The target is a putative DNA-binding transcriptional regulator from Alphaproteobacteria. Its site consists of two helical stretches and adjoining loop residues, with nonpolar side chains among charged ones.

Target sequence: MTDFGQRLIQAAQEAVAIARGEAEAGSYVLHRPLVIDMRAIREALGLTQDAFAARYRVPLETVRNLEQGRAQPDPAMQAYLTVISREPEIVRRVLETA

Starting nanobody: EVQLVESGGGLVQAGGSLRLSCVASGITISGLRLAWYRQPPGNERDWVATIYGTETQYADSVKGRFTVSRDNAKNTLYLQMNSLEPEDTATYYCWDMRNNIWGQGTLVTVSS

Modelled complex:
Amino acid sequence: MTDFGQRLIQAAQEAVAIARGEAEAGSYVLHRPLVIDMRAIREALGLTQDAFAARYRVPLETVRNLEQGRAQPDPAMQAYLTVISREPEIVRRVLETA
Amino acid sequence: EVQLVESGGGLVQAGGSLRLSCVASGITISGLRLAWYRQPPGNERDWVATIYGTETQYADSVKGRFTVSRDNAKNTLYLQMNSLEPEDTATYYCWDMRNNIWGQGTLVTVSS
């Protein structure tokens, strides 16, 4: 296993710990933000909150709450946002044909 | 190691121009959705522009003044900033949306 492969595994483990709220503040240094920023994804796609909610089938209230910091994404939402961020056009097309 | 490194920031007078560069290493930028963000001093990070393929999008505040582009051969993303205003003062970051990788930022200061 390469040093690169070990760093990927460690980053994934740290992301899981942070998502569960298990990491201690100030005890880690991240090269990548562990939590995908929904607002960043939405804005980079050029979508309003309404359009993002409709396209990716997320309730509009959920979009608003997550972007305002009134809620935190649970692990399923975090995984979904990661998939959207990596493949926004594939997700869009799959959801249109379902 | 995958890195995005911004450069080209500096001090410029209002009405001036700057071109920012974001050089990628460890990944090929062709096919990526890449964006510029900026964070004004003491404020939240704001979206500026996105490029994906030949498609570009801009925040209303920069339309007509800023142009995002890329050079796949140099593995570099650009932001051409014209008609700069003091309100454009910020640290500018490039972002690879697919891999969720941010650069370290380059400071642009626009004096009146």

Numbering runs sequentially along each chain, without an antibody scheme. All structures and binding outcomes here are computed, and nothing has been measured.

At the start, the nanobody's framework and CDR2 lie along target Asp37 to Gly46, while CDR3 also reaches target Ser85 to Pro88. Each round modifies the reference, meaning the best design so far.

## Round 1: position 100

Replacing asparagine 100 with histidine in CDR3 favorably shifts predicted binding. Asn100 touches target Ile36 and hydrogen-bonds to the Pro33 backbone. His100, in a shifted pose, lies against target Ile36 and Ile41 and bonds to Ser85, so its polar ring plausibly suits this mixed patch. Binder Arg98 gains a backbone bond to target Arg86, while binder Met97 loses one to target Ser85. His100 is carried forward.

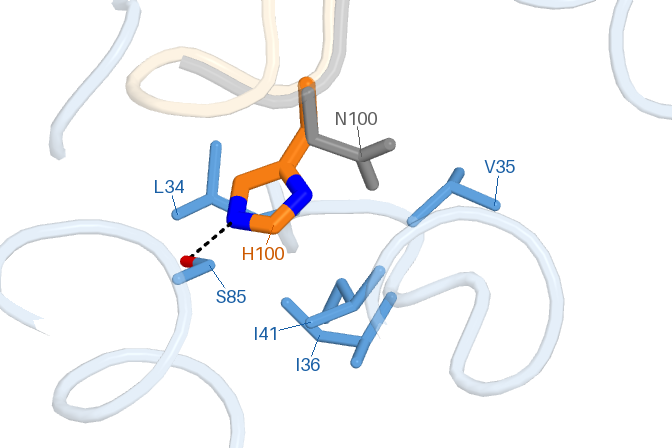
Asparagine 100 (gray, overlaid on the new pose) to histidine (orange), with target Ile36, Ile41 and Ser85 in blue. Dashes in these pictures mark polar contacts in a single prediction; some don't hold up in repeat predictions, and the text doesn't count them.

## Round 2: positions 33, 35 and 50

Carrying arginine 33 to serine, alanine 35 to serine and threonine 50 to asparagine, the modelled complex appears far less stable than the reference. Beforehand, binder Arg33 rests on target Leu45, Ala35 grazes target Ala44, and Thr50 bonds to that alanine's backbone. The variant cannot be placed reliably, so the cause is unresolved.

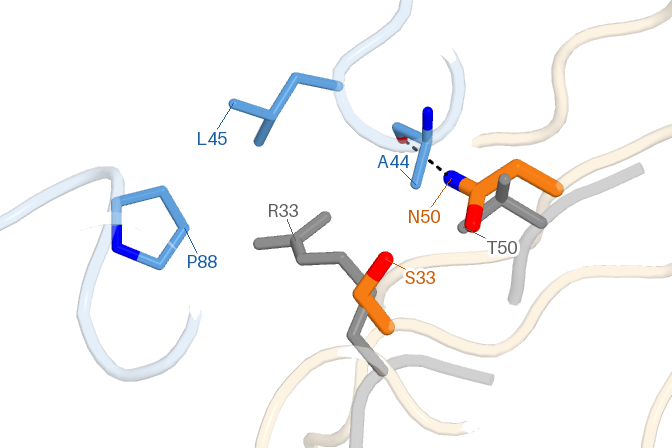
Threonine 50 to asparagine and arginine 33 to serine, with target Ala44, Leu45 and Pro88.

## Round 3: position 95

Swap tryptophan 95 to tyrosine and the nanobody ends up a weaker predicted binder. In CDR3, Trp95 covers target Ala40, Ile41 and Ala44, whereas tyrosine reaches only the alanines. The smaller ring probably covers this nonpolar surface less well, though other contacts also change, including loss of binder Arg98's backbone bond.

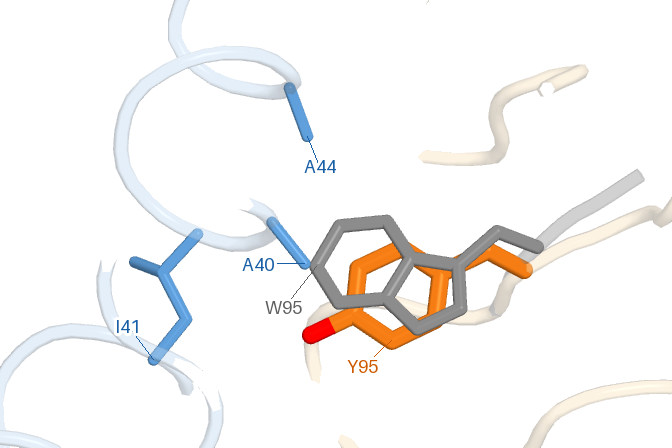
Tryptophan 95 to tyrosine, with target Ala40, Ile41 and Ala44.

## Round 4: positions 33, 50 and 98

Placed in the reference, arginine 33 to lysine, threonine 50 to arginine and arginine 98 to proline shift predicted binding very unfavorably. The original residues engage target Leu45, Ala44 and Arg86 respectively, and Arg98 forms a salt bridge with target Glu87. No dependable pose emerges. Proline may distort CDR3, but its effect is not isolated.

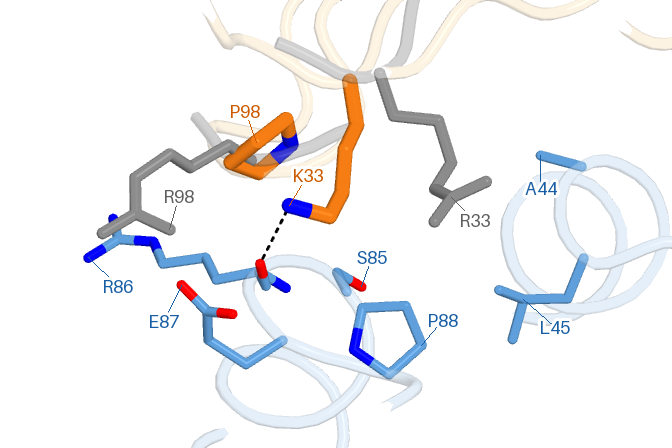
Arginine 98 to proline and arginine 33 to lysine, with target Leu45, Arg86 and Glu87.

## Round 5: positions 33 and 98

With arginine 33 to serine and arginine 98 to aspartate, the computed complex appears much less stable. The pose moves, and Ser33 bonds to the target Ser85 backbone instead of touching Leu45. Asp98 forms a salt bridge with target Arg86, replacing the earlier hydrogen bonds and Glu87 pairing. Binder His100 loses its bond to target Ser85. The new charge pair apparently cannot offset these losses.

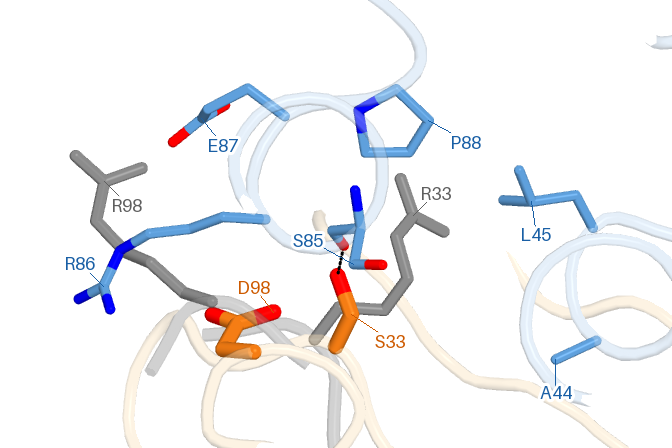
Arginine 98 to aspartate and arginine 33 to serine, with target Leu45, Ser85, Arg86 and Glu87.

## Round 6: positions 97 and 100

Change methionine 97 to leucine and histidine 100 to leucine, and the binder is predicted to be far weaker. Leu97 keeps methionine's contacts with target Leu45 and Ser85, adding Ile41, Ala44 and a backbone bond to Ser85. Leu100 meets target Ile41 and Thr82 but gives up Ile36 and histidine's Ser85 bond, which may outweigh the added packing.

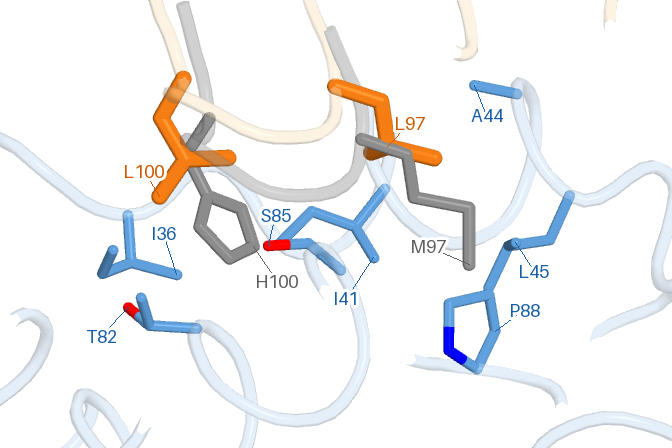
Methionine 97 and histidine 100 to leucine, with target Ile36, Ile41, Thr82 and Ser85.

## Round 7: positions 35, 57 and 100

Together, alanine 35 to phenylalanine, glutamine 57 to tryptophan and histidine 100 to glutamine move predicted binding sharply downward. In the reference, Ala35 and Gln57 only skim the target around Ala44, while His100 spans target Ile36, Ile41 and Ser85. Two large rings might crowd the interface, but there is no trustworthy pose to check.

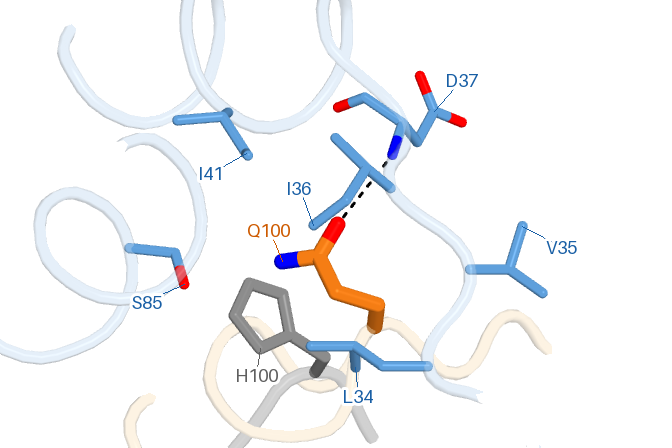
Histidine 100 to glutamine, with target Ile36, Ile41 and Ser85.

## Round 8: position 57

Carrying glutamine 57 to arginine in CDR2, the modelled complex appears about as stable as the reference. Glutamine brushes target Ala44 to Gly46. The longer arginine donates hydrogen bonds to the target backbone at Glu43 and Ala44 and rests on Gly46. These contacts bring no clear advantage, and Gln57 stays.

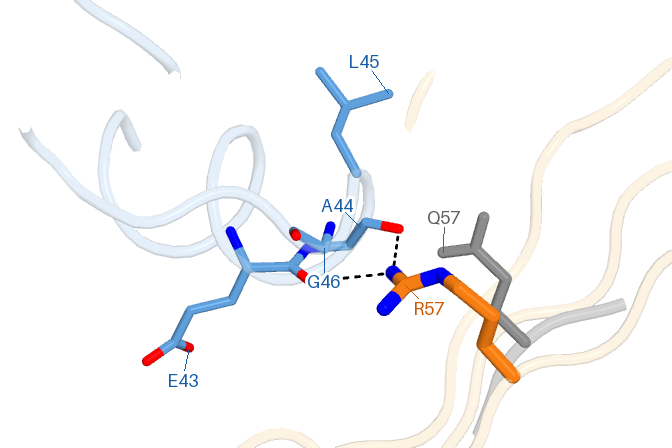
Glutamine 57 to arginine, with target Glu43 to Gly46.

## Round 9: positions 33 and 98

Swap arginine 33 to lysine and arginine 98 to alanine, and the expected result is a much weaker binder. Arg33 ordinarily touches target Leu45, and Arg98 engages target Arg86 and Glu87. Alanine offers little packing surface and no charge, but the variant's placement is uncertain and either replacement could be responsible.

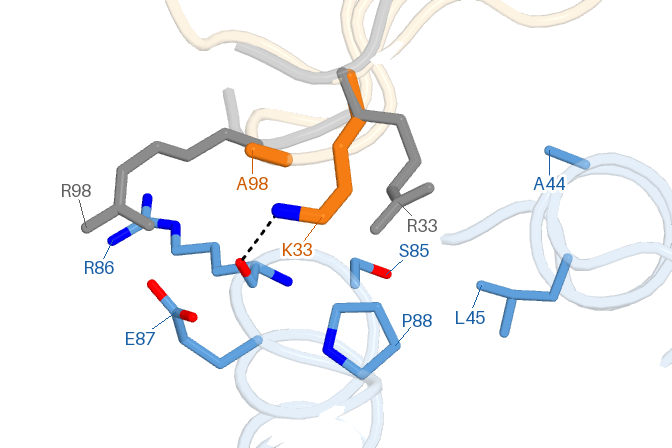
Arginine 98 to alanine and arginine 33 to lysine, with target Leu45, Arg86 and Glu87.

## Round 10: positions 53, 98 and 101

Placed in the reference, glycine 53 to arginine, arginine 98 to tyrosine and isoleucine 101 to leucine favorably shift predicted binding. Binder positions 53 and 101 make no consistent contact before or after. Tyr98 keeps the packing and its own backbone bond to target Arg86, but drops a second hydrogen bond and the Glu87 salt bridge. An aromatic ring may suit arginine's flat, charged end, though credit belongs to the set. All three are carried forward.

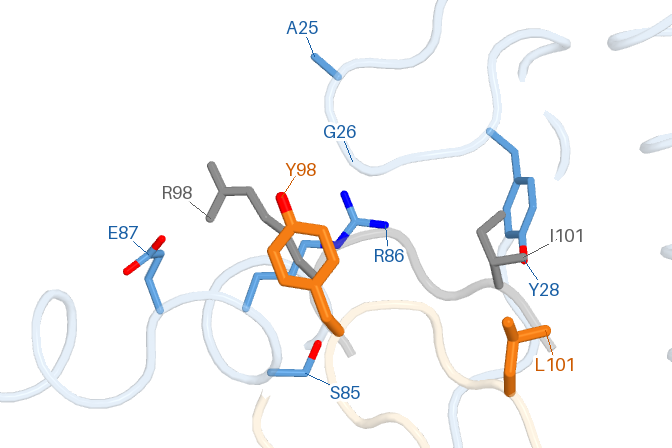
Arginine 98 to tyrosine and isoleucine 101 to leucine, with target Tyr28, Arg86 and Glu87.

## Round 11: positions 50, 100 and 101

With threonine 50 to phenylalanine, histidine 100 to tyrosine and leucine 101 to isoleucine, the computed complex appears far less stable. Thr50 and His100 bond to target Ala44 and Ser85 respectively, while Leu101 has no steady partner. The larger rings may not fit, although no reliable pose confirms this.

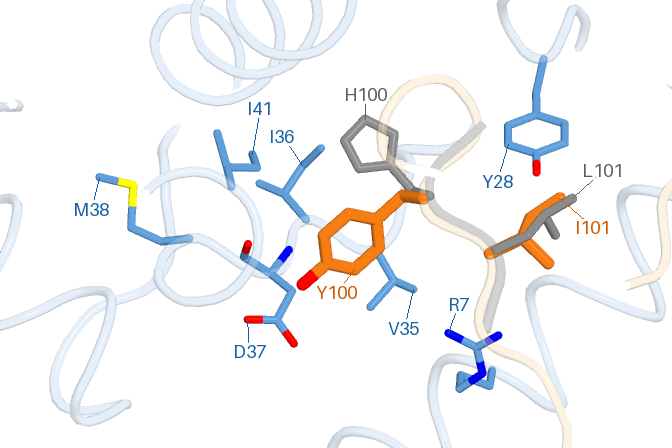
Histidine 100 to tyrosine and leucine 101 to isoleucine, overlaid on the earlier pose, with target Tyr28, Ile36 and Ile41.

## Round 12: position 97

Change methionine 97 to tryptophan and the nanobody becomes a far weaker predicted binder. Met97 sits among target Ile41, Leu45 and Ser85, touching both helical stretches. The variant finds no convincing pose, suggesting that a rigid double ring is too bulky here.

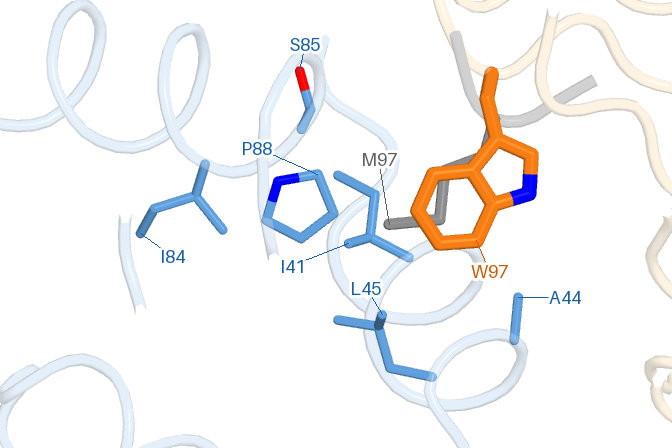
Methionine 97 to tryptophan, with target Ile41, Leu45 and Ser85.

## Round 13: positions 32 and 57

Introducing leucine 32 to asparagine and glutamine 57 to arginine shifts computed binding favorably. Binder position 32, in CDR1, has no lasting contact in either form. Arg57 replaces glutamine's glancing touch with bonds to the target Glu43 and Ala44 backbone and packing against Leu45. Arginine alone is neutral in round 8, so the gain may depend on Asn32 or on the round 10 replacements. Both new residues are carried forward.

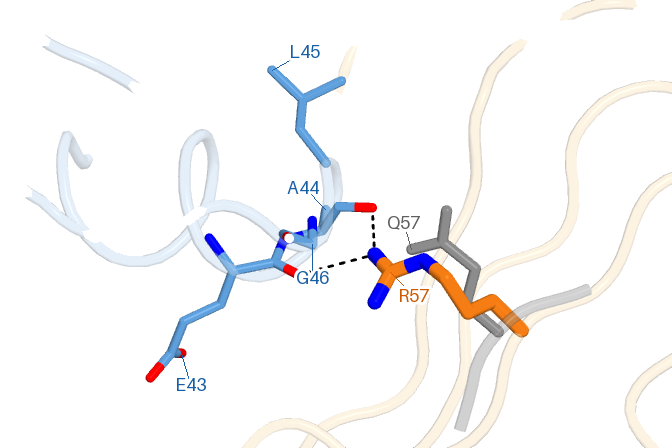
Glutamine 57 to arginine, with target Glu43, Ala44 and Leu45.

## Round 14: positions 97 and 100

Carrying methionine 97 to valine and histidine 100 to methionine, the modelled complex appears much less stable. Val97 gains a backbone bond to target Ser85 but packs only against Ala44, leaving Ile41 and Leu45. Met100 still touches target Leu34 and Ile36, yet loses Ile41 and the Ser85 bond. Shorter reach at 97 and lost polarity at 100 may both contribute.

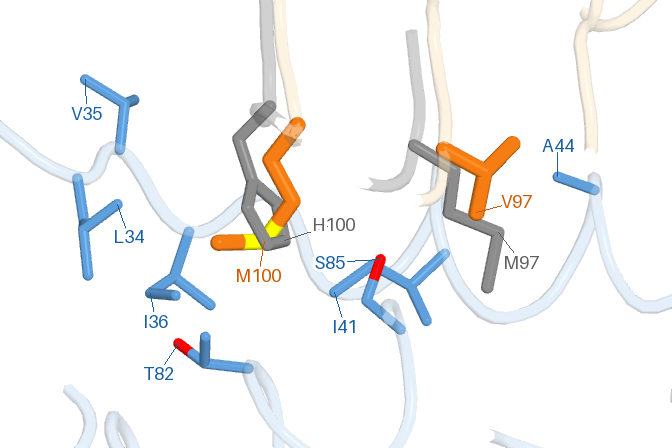
Histidine 100 to methionine and methionine 97 to valine, with target Ile36, Ile41, Ala44 and Ser85.

## Round 15: position 35

Swap alanine 35 to leucine and the binder is predicted to be far weaker. Leucine presses against target Ala44, which alanine only grazes. Binder Thr50 loses its bond to that residue and binder Trp95 its packing there, so the added bulk seems to displace useful neighbors.

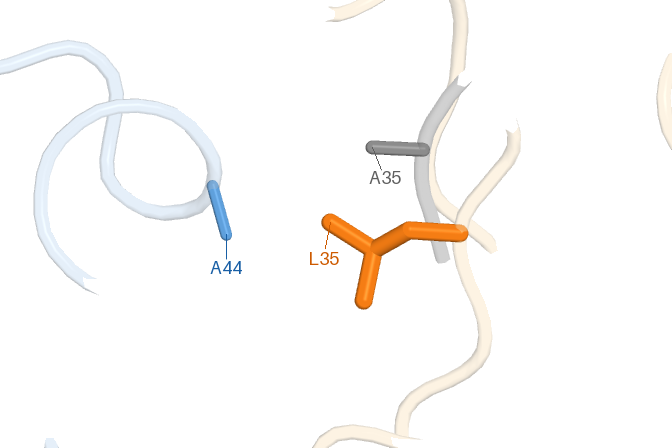
Alanine 35 to leucine, with target Ala44.

## Round 16: position 100

Placed alone in the reference, histidine 100 to isoleucine shifts predicted binding very unfavorably. Isoleucine lies against target Thr82 and Ser85, abandoning Leu34, Ile36, Ile41 and the Ser85 hydrogen bond. Binder Met97 regains a backbone bond to target Ser85, which apparently cannot replace histidine's combination of packing and polarity.

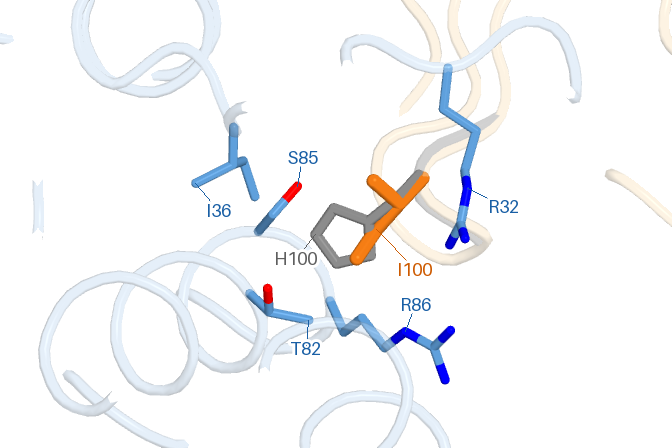
Histidine 100 to isoleucine, the old binder overlaid on the new pose, with target Ile36, Thr82 and Ser85.

## Round 17: position 99

With asparagine 99 to tyrosine in CDR3, the computed complex appears roughly as stable as the reference. A backbone bond to target Arg32 gives way to packing against target Val29, seemingly an even trade. Asn99 stays.

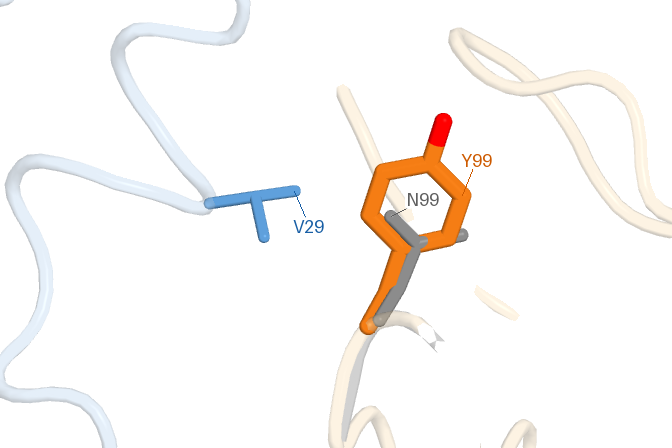
Asparagine 99 to tyrosine, the old binder overlaid on the new pose, with target Val29.

## Round 18: positions 57, 98 and 99

Change arginine 57 to glycine, tyrosine 98 to leucine and asparagine 99 to serine, and predicted binding ends up much weaker. Gly57 loses arginine's hold on target Glu43 to Leu45. Leu98 touches target Arg86 without the backbone bond, and Ser99 merely brushes target Leu34 instead of bonding to Arg32. The losses probably accumulate.

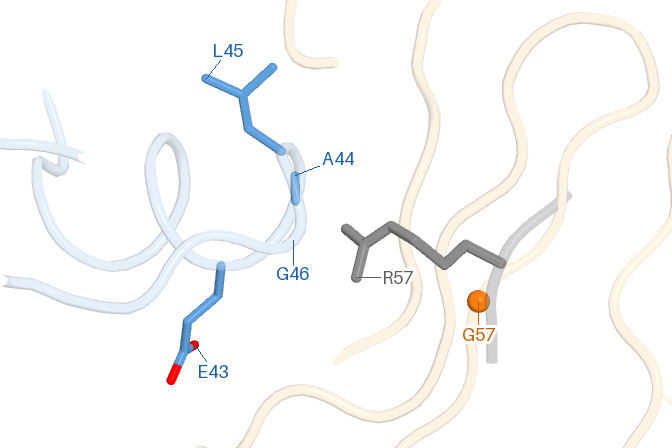
Arginine 57 to glycine, with target Glu43 to Gly46.

## Round 19: positions 57, 95 and 98

Together, arginine 57 to glutamate, tryptophan 95 to tyrosine and tyrosine 98 to phenylalanine shift modelled binding very unfavorably. Glu57, unable to donate arginine's hydrogen bonds, loses steady contact. Tyr95 retains only target Ala40, and Phe98 touches target Arg86 without the backbone bond. The pose moves, separating binder His100 from target Ile41 and breaking its Ser85 bond. No single replacement can be assigned the whole loss.

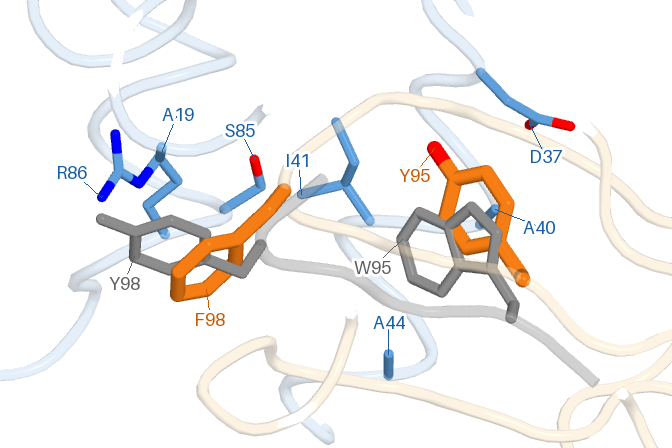
Tryptophan 95 to tyrosine and tyrosine 98 to phenylalanine, with target Ala40, Ile41, Ala44 and Arg86.

## The resulting design

The best design is the round 13 reference, predicted to bind far better than the start. It carries Asn32, Arg53, Arg57, Tyr98, His100 and Leu101.

Final sequence: EVQLVESGGGLVQAGGSLRLSCVASGITISGNRLAWYRQPPGNERDWVATIYRTETRYADSVKGRFTVSRDNAKNTLYLQMNSLEPEDTATYYCWDMYNHLWGQGTLVTVSS

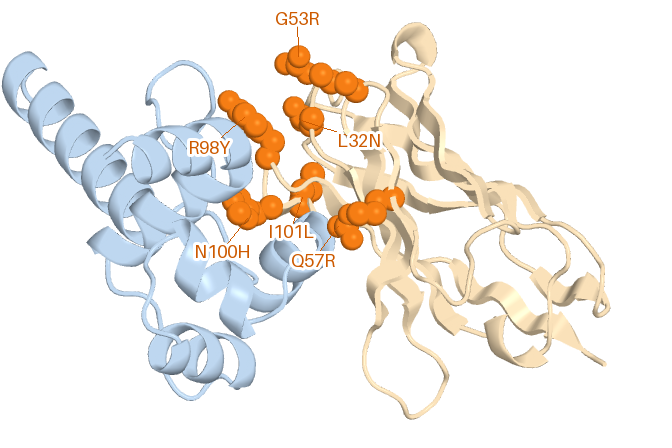
The final complex, with the target pale blue, the binder pale orange and the replaced side chains as orange spheres.

## What this target wants

The predictions favor a CDR3 gathered around target Ile41: a broad aromatic Trp95, a flexible nonpolar Met97, and His100, which both packs and bonds to target Ser85. Single replacements support each choice. Tyr98 against target Arg86 and Arg57 against the target backbone are favored only as parts of combinations, and the salt bridge to target Glu87 appears dispensable.

Near target Ala44 and Leu45, the models favor a small residue at binder position 35 and retain binder Arg33 and Thr50, though neither is tested alone. Framework Tyr37, Trp47 and Trp102 supply packing, while framework Glu44 and Arg45 pair with target Arg39 and Asp37; none of these is varied.

The predictions argue against added bulk at binder positions 35 and 97, a smaller ring at 95, and a purely nonpolar side chain at 100.